# Substitutions in a nanobody designed against a DUF4280 protein

The target is a bacterial DUF4280 domain-containing protein.

Target sequence: MANYLTTTSTILCPHGGRANLLTSNTKVFANGSPILLASDIHTVIGCPFTLPNGKPSPCIRIEWSAGSTQTSANSRAPLLKNSIGKCYNAENAIQGVAIIANSQMKASAL

Starting nanobody, numbered sequentially along the chain: QVQLQESGGGLVQPGGSLRLSCAASGSTSSIIQMGWYRQVPGKERELVATITYNGITYFADSARGRFTISRGNAKNTVYLQMNNLKPEDTAVYYCWSVSYSSRGIITWGQGTQVTVSS

Here is the predicted structure of the unmutated complex.
Amino acid sequence: MANYLTTTSTILCPHGGRANLLTSNTKVFANGSPILLASDIHTVIGCPFTLPNGKPSPCIRIEWSAGSTQTSANSRAPLLKNSIGKCYNAENAIQGVAIIANSQMKASAL
Amino acid sequence: QVQLQESGGGLVQPGGSLRLSCAASGSTSSIIQMGWYRQVPGKERELVATITYNGITYFADSARGRFTISRGNAKNTVYLQMNNLKPEDTAVYYCWSVSYSSRGIITWGQGTQVTVSS
Repeated sequence: MANYLTTTSTILCPHGGRANLLTSNTKVFANGSPILLASDIHTVIGCPFTLPNGKPSPCIRIEWSAGSTQTSANSRAPLLKNSIGKCYNAENAIQGVAIIANSQMKASAL
Repeated sequence: QVQLQESGGGLVQPGGSLRLSCAASGSTSSIIQMGWYRQVPGKERELVATITYNGITYFADSARGRFTISRGNAKNTVYLQMNNLKPEDTAVYYCWSVSYSSRGIITWGQGTQVTVSS
């Protein structure tokens, strides 16, 4: 069974910035917290990334692709530990792939 | 244009070690992150480890404490050192890289098989 991501999960950019895990979902919960959807846009706070030329280029948001569940995914699909998040800077350049820390052991689907 | 070549997979006994390598070629100066996913047959891919161009690493909980990730001197090669291997680590291991770009380029390798069995 898949592990759902929730507002209490831990999601980081590859540089240590932390995602704010807001969701438009008010109906579906795992372990007492709302689950996240692929359509959610998650902002990133505290990213210190600099490009190799030294210019600051912090991640500011994560957008979820129709990643490993792409063929069946839609904007309402739940996020899982195997979802792929692209981290972007303010200029819409990819900065890396988001890191999903395992924080949902109690929330594993039964 | 980045090309990735994995190597170092194989058969190993429980408790053993393997070192996977991923060599990048092509436009490698734009690479800002590399890492490893793995896929157990019949399951979705899962993150194993990742490293940024300036050395920041993260590990999945299943890998933490047993695996390490590093880059070679030229920054074009990433290594996954896997110690104390268990049958649950049996999977195809994929290298991947991210290049800085307004178009967001992610490149995947072809994968290398790791089999842990007695």

All structures here are predicted, and each effect reflects a computed assessment of the interface rather than a measurement.

## CDR1, CDR2 and the surrounding surface

The first variant changes I to E at position 56, in CDR2, and is a far poorer predicted binder than the start. I56 rests against target H15, whereas the glutamate variant cannot be placed reliably on the target. A charge is probably a poor replacement for that nonpolar contact.

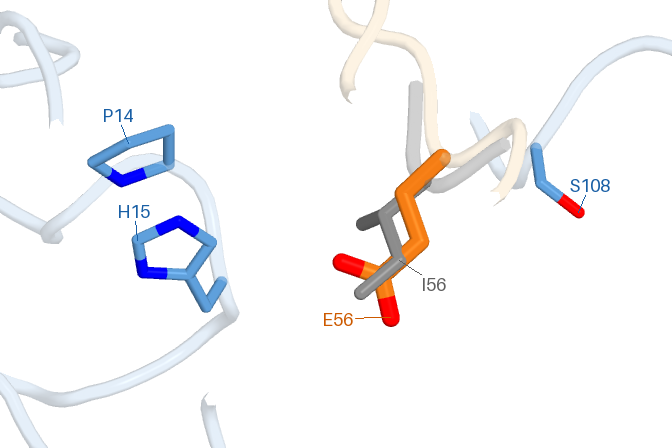
I to E at position 56 near target P14, H15 and S108, with the old side chain gray, the new one orange and target residues blue. Here and below, any dashes link polar atoms that lie close in one sampled model; the text counts only contacts that most of the models share.

Y to R at position 53, also in CDR2, is computed to be strongly unfavorable. Y53 lies against target F49 and P52 and hydrogen-bonds to the backbone of T50 and L51 in the same loop. With arginine, no dependable complex emerges, suggesting that a flexible, charged chain cannot stand in for the ring.

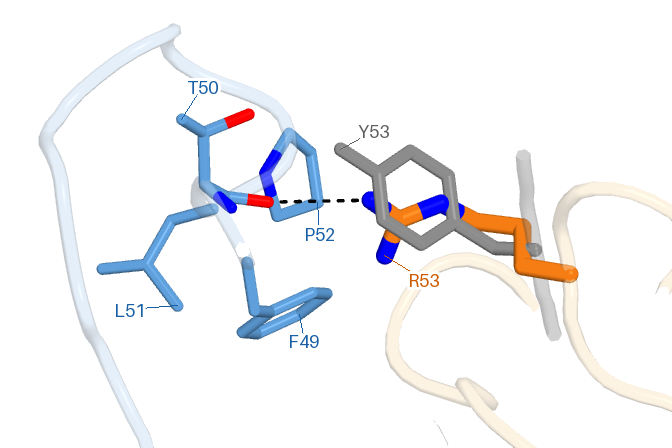
Y to R at position 53, beside target F49, T50, L51 and P52.

In CDR1, I to Y at position 32 makes the nanobody much less likely to bind, by the model. I32 touches target F49 and Q95, spanning a loop and a strand. The tyrosine variant's placement is uncertain, perhaps because the ring is too bulky for that space.

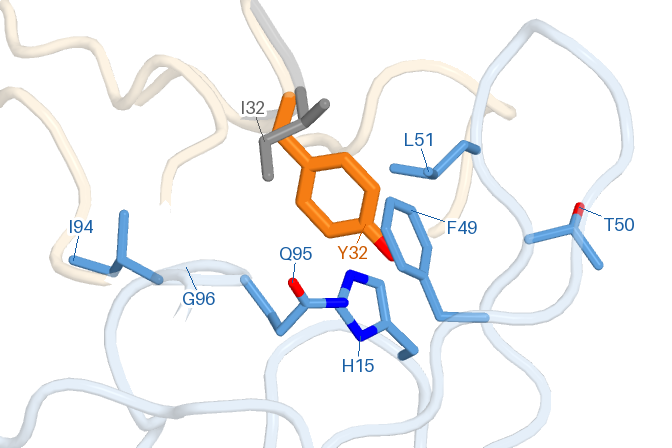
I to Y at position 32, overlaid on the earlier pose, with target residues including F49, L51 and Q95.

Y to L at position 53 is heavily disfavored by the calculation. Leucine is hydrophobic but lacks the flat ring and hydroxyl that Y53 offers the target's F49–P52 loop, and the docking again becomes unreliable. Nonpolar character alone seems insufficient here.

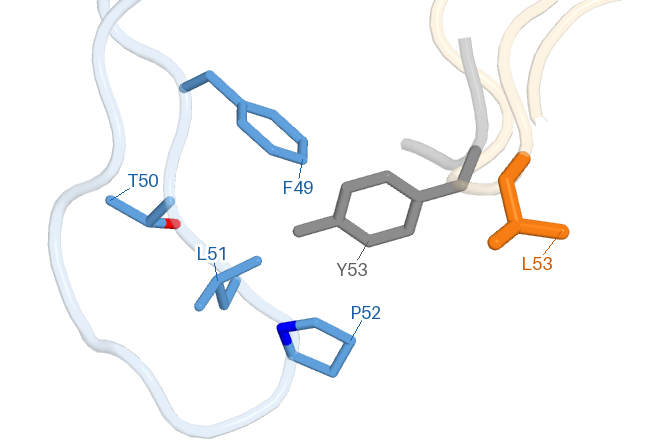
Y to L at position 53, next to target F49 through P52.

The next variant combines Q to R at position 33, Y to F at 58, Y to K at 100 and I to L at 106, and is predicted to bind far more weakly. In the start, CDR1's Q33 touches target P14 and hydrogen-bonds to the V97 backbone, while CDR2's Y58 meets target I99. In CDR3, Y100 lies against target L51, A93 and Q95, and I106 against target K86 and I94. The variant has no trustworthy pose, and the loss cannot be assigned to any one substitution.

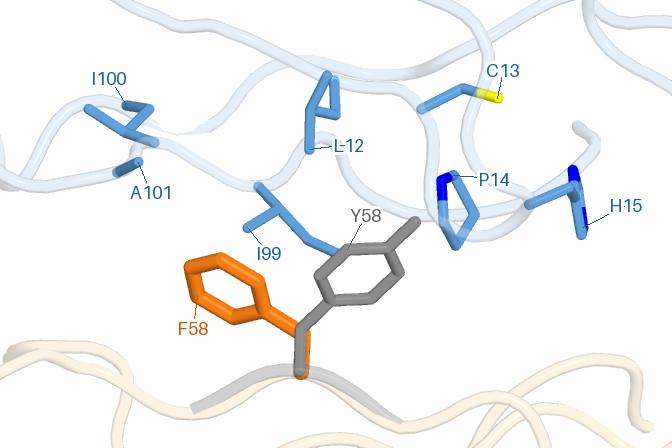
Y to F at position 58, overlaid on the earlier pose, with target residues including L12, P14 and I99.

I to G at position 32 gives a poorer predicted binder. Glycine removes the side chain that reaches target F49 and Q95, and the binding arrangement becomes uncertain. The site apparently needs filling, though not with something as large as tyrosine.

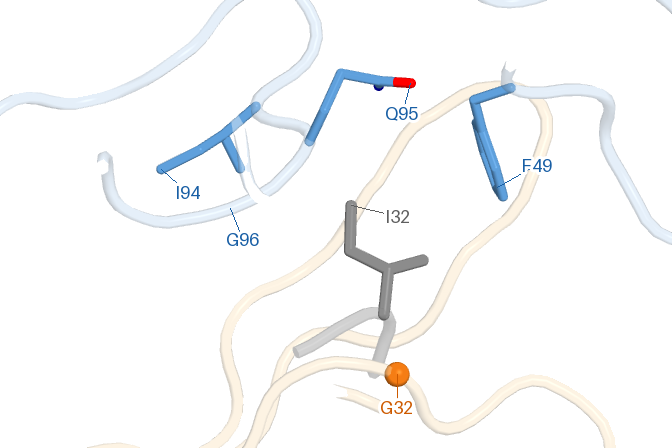
I to G at position 32, near target F49, I94, Q95 and G96.

Y to R at position 58 leaves predicted binding about the same, so the start remains the best design so far. Arginine still reaches target I99, presumably with its aliphatic stem. Binder T52 and I56 lose target P14 and H15, while binder I32 gains target P52 and binder V98 gains target Q95, changes that may offset one another.

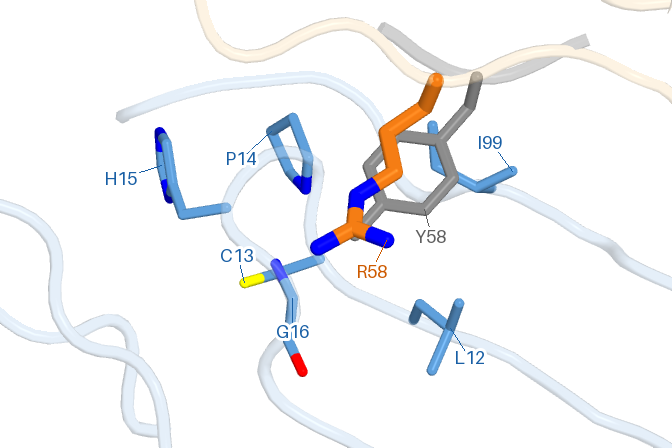
Y to R at position 58, with target L12 through G16 and I99.

With I to L at position 32, the nanobody is predicted to bind much more tightly. Leucine keeps target F49 and Q95 and adds L51 and P52. Nearby, binder Q33 picks up target G96, and binder V98 picks up target Q95. Leucine is the same size as isoleucine but branches farther from the backbone, which seems to fit this largely hydrophobic patch better. This variant becomes the best design so far.

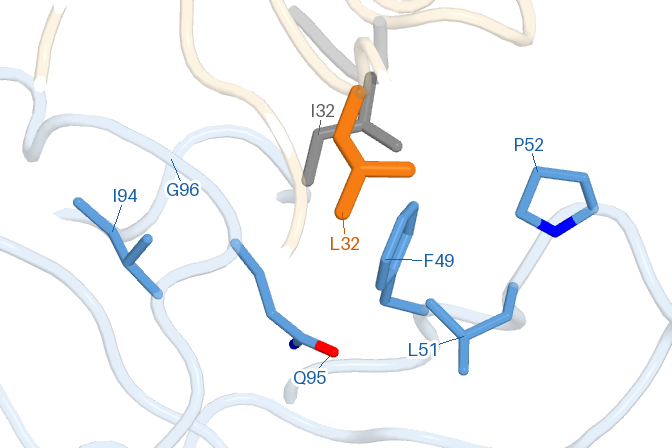
I to L at position 32, among target F49, L51, P52 and Q95.

On that background, Y to W at position 58 is favored by the calculation and is carried forward. Y58 now touches target L12, P14 and I99, while tryptophan retains only I99. The broader ring might cover that side chain better, but the contacts do not explain the gain.

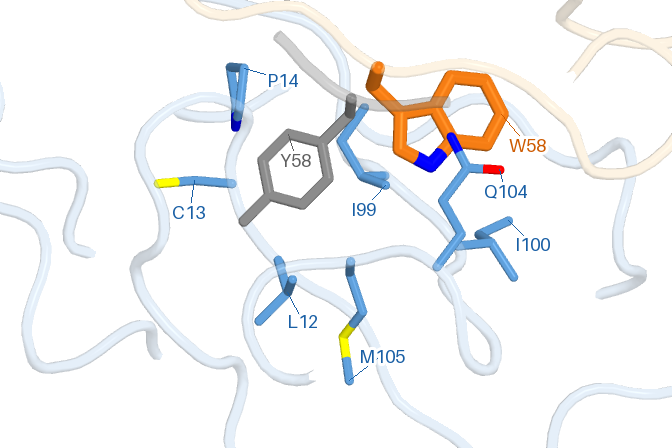
Y to W at position 58, with target residues including L12, P14 and I99.

## CDR3 and the target's strands

I to L at position 106, this time alone, yields a much poorer predicted binder. In the best design so far, I106 sits against target K86 and V97, which leucine only grazes. Binder Y100 also loses its hydrogen bond to target N89 and its contacts with A93 and Q95. New polar interactions, including a salt bridge from binder D61 to target K81, apparently do not compensate for the loosened CDR3.

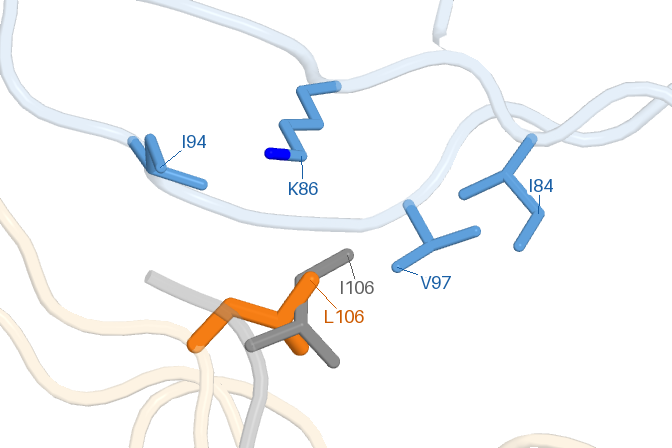
I to L at position 106, near target I84, K86, I94 and V97.

Next come I to M at position 56, W to M at 96, S to Y at 102 and I to L at 106, together computed to be favorable. M56 settles against target H15, which I56 only brushes in the preceding design, and M96 preserves the tryptophan's contact with target V97. Y102 leans on target N92, where serine makes only a glancing contact, and L106 now holds target K86 and V97. Binder R103 gains a salt bridge to target E63 and a backbone hydrogen bond with N92, although it approaches the like-charged R61. Binder G104 loses its backbone bond to target K86.

All four substitutions are carried forward, and none can take the credit alone. Since L106 is disfavored by itself, its effect either depends on its neighbors or is outweighed by the other changes.

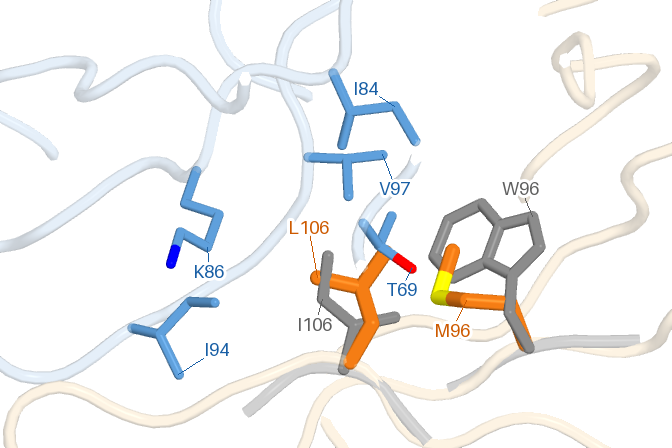
I to L at position 106 and W to M at position 96, with target T69, I84, K86, I94 and V97.

V to N at position 98 is predicted to weaken binding greatly. Asparagine meets the same target strand residues as valine, I94, Q95 and G96, though binder L106 slips off target K86. The likely cost is burying a polar amide without a good hydrogen-bonding partner.

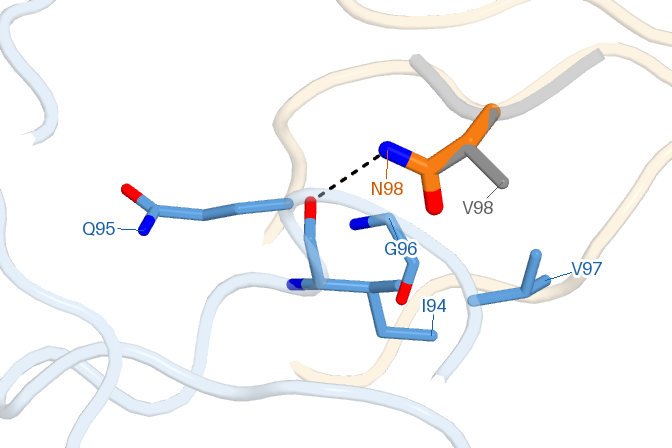
V to N at position 98, against target I94 through V97.

The calculation strongly disfavors G to R at position 104. Glycine lies just within reach of target K86, Y88 and I94, whereas arginine finds no consistent partner and the nanobody shifts. Binder L32 loses target P52, binder V98 loses target Q95, and binder Y100 loses its hydrogen bond to target N89. There may be too little room for a side chain here.

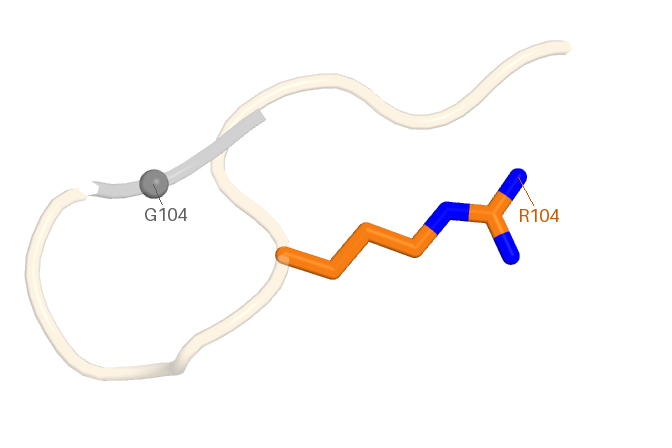
G to R at position 104, with the old binder overlaid on the new pose and no target residue near enough to be drawn.

R to S at position 103 is computed to be about neutral and is not kept. Serine gives up the salt bridge to target E63 and the backbone bond with N92, but also escapes the repulsion from target R61. Binder Y102 gains target A93 and binder G104 regains its bond to target K86, while binder L106 loses K86. The salt bridge seems to bring little net benefit.

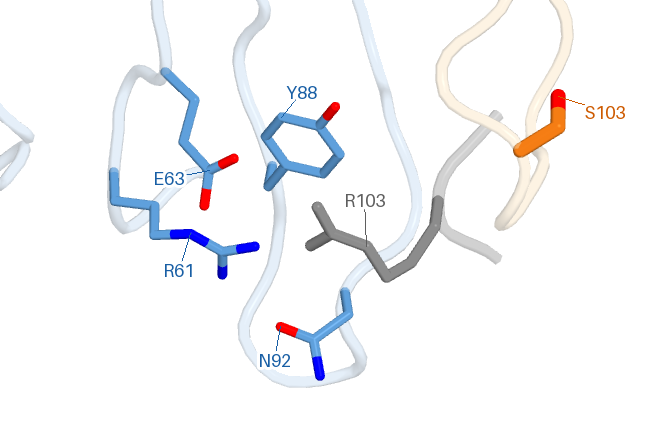
R to S at position 103, near target R61, E63, Y88 and N92.

After G to N at position 104, the nanobody is far less likely to bind, by the model. Unlike the lightly touching glycine, asparagine rests on target Y88 and bonds through its backbone to target K86, and binder Y102 gains target E91 and A93. Binder R103 loses its interactions, but the previous variant tolerates that, so the contacts explain little. With both replacements disfavored, CDR3 may depend on glycine's small size or backbone freedom.

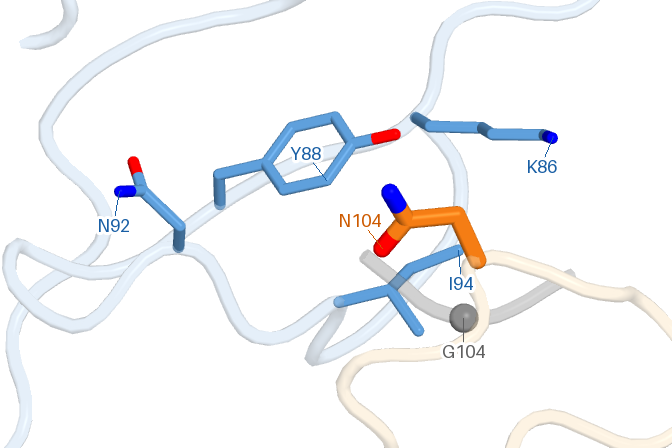
G to N at position 104, with target K86, Y88, N92 and I94.

Y to W at position 100 is computed to be highly unfavorable. Tryptophan keeps target L51 and A93 but loses Q95 and the tyrosine's hydrogen bond to target N89. Binder V98 loses target Q95 as well. The site appears to suit tyrosine's narrower ring and hydroxyl.

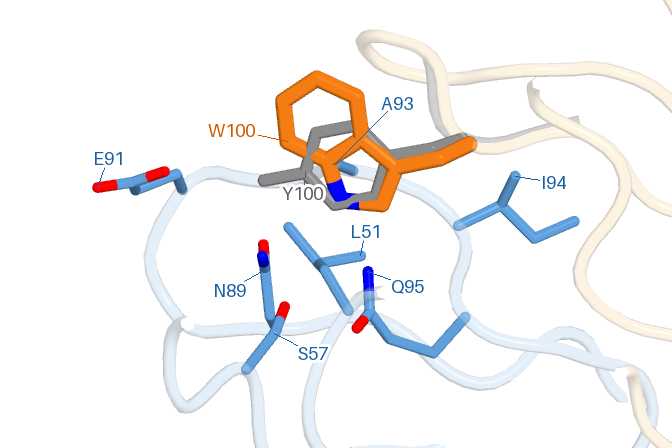
Y to W at position 100, among target residues including L51, N89, A93 and Q95.

## CDR2 and the target's C-terminal end

G to V at position 55 makes no appreciable difference to predicted binding and is not retained. Glycine has no persistent target contact, while valine forms a backbone hydrogen bond to target S108. That peripheral bond is probably too exposed to solvent to add much.

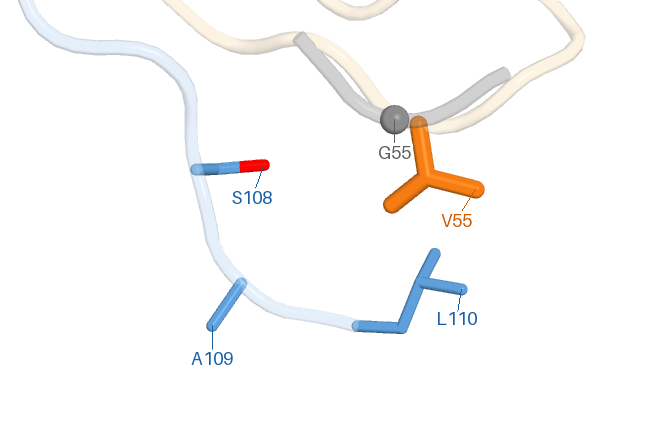
G to V at position 55, near target S108, A109 and L110.

## The interface as a whole

The best design overall carries L32, M56, W58, M96, Y102 and L106. It is a far better predicted binder than the start, and its interface is modelled with confidence.

Final sequence: QVQLQESGGGLVQPGGSLRLSCAASGSTSSILQMGWYRQVPGKERELVATITYNGMTWFADSARGRFTISRGNAKNTVYLQMNNLKPEDTAVYYCMSVSYSYRGILTWGQGTQVTVSS

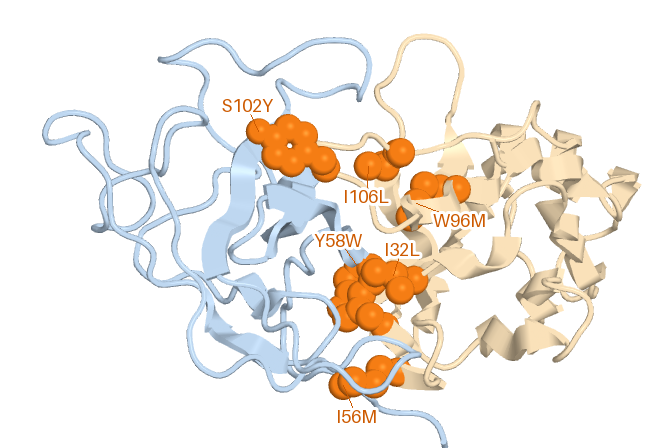
The final complex, with the target pale blue, the binder pale orange and side chains that differ from the start as orange spheres.

The predictions favor a closely fitted, mostly nonpolar surface across the target's F49–P52 loop and the strand around I94–V97. On the binder, that means leucine at 32, tyrosine at 53 to meet the loop and bond to its backbone, a small hydrophobic residue at 98, and tyrosine at 100 to reach target N89. Glycine is preferred at 104, and Q33 keeps its bond to the target V97 backbone, though it is never tested alone. Position 58, over target I99, tolerates arginine but does best with tryptophan. M56, M96, Y102 and L106 are supported only as a set.

The calculations argue against glutamate at 56, arginine or leucine at 53, a bulky ring or no side chain at 32, an amide at 98, tryptophan at 100, added bulk at 104, and leucine at 106 on its own. Peripheral polar contacts at 55 and 103 bring little, so the predicted priority is the shape and chemistry of the central side chains.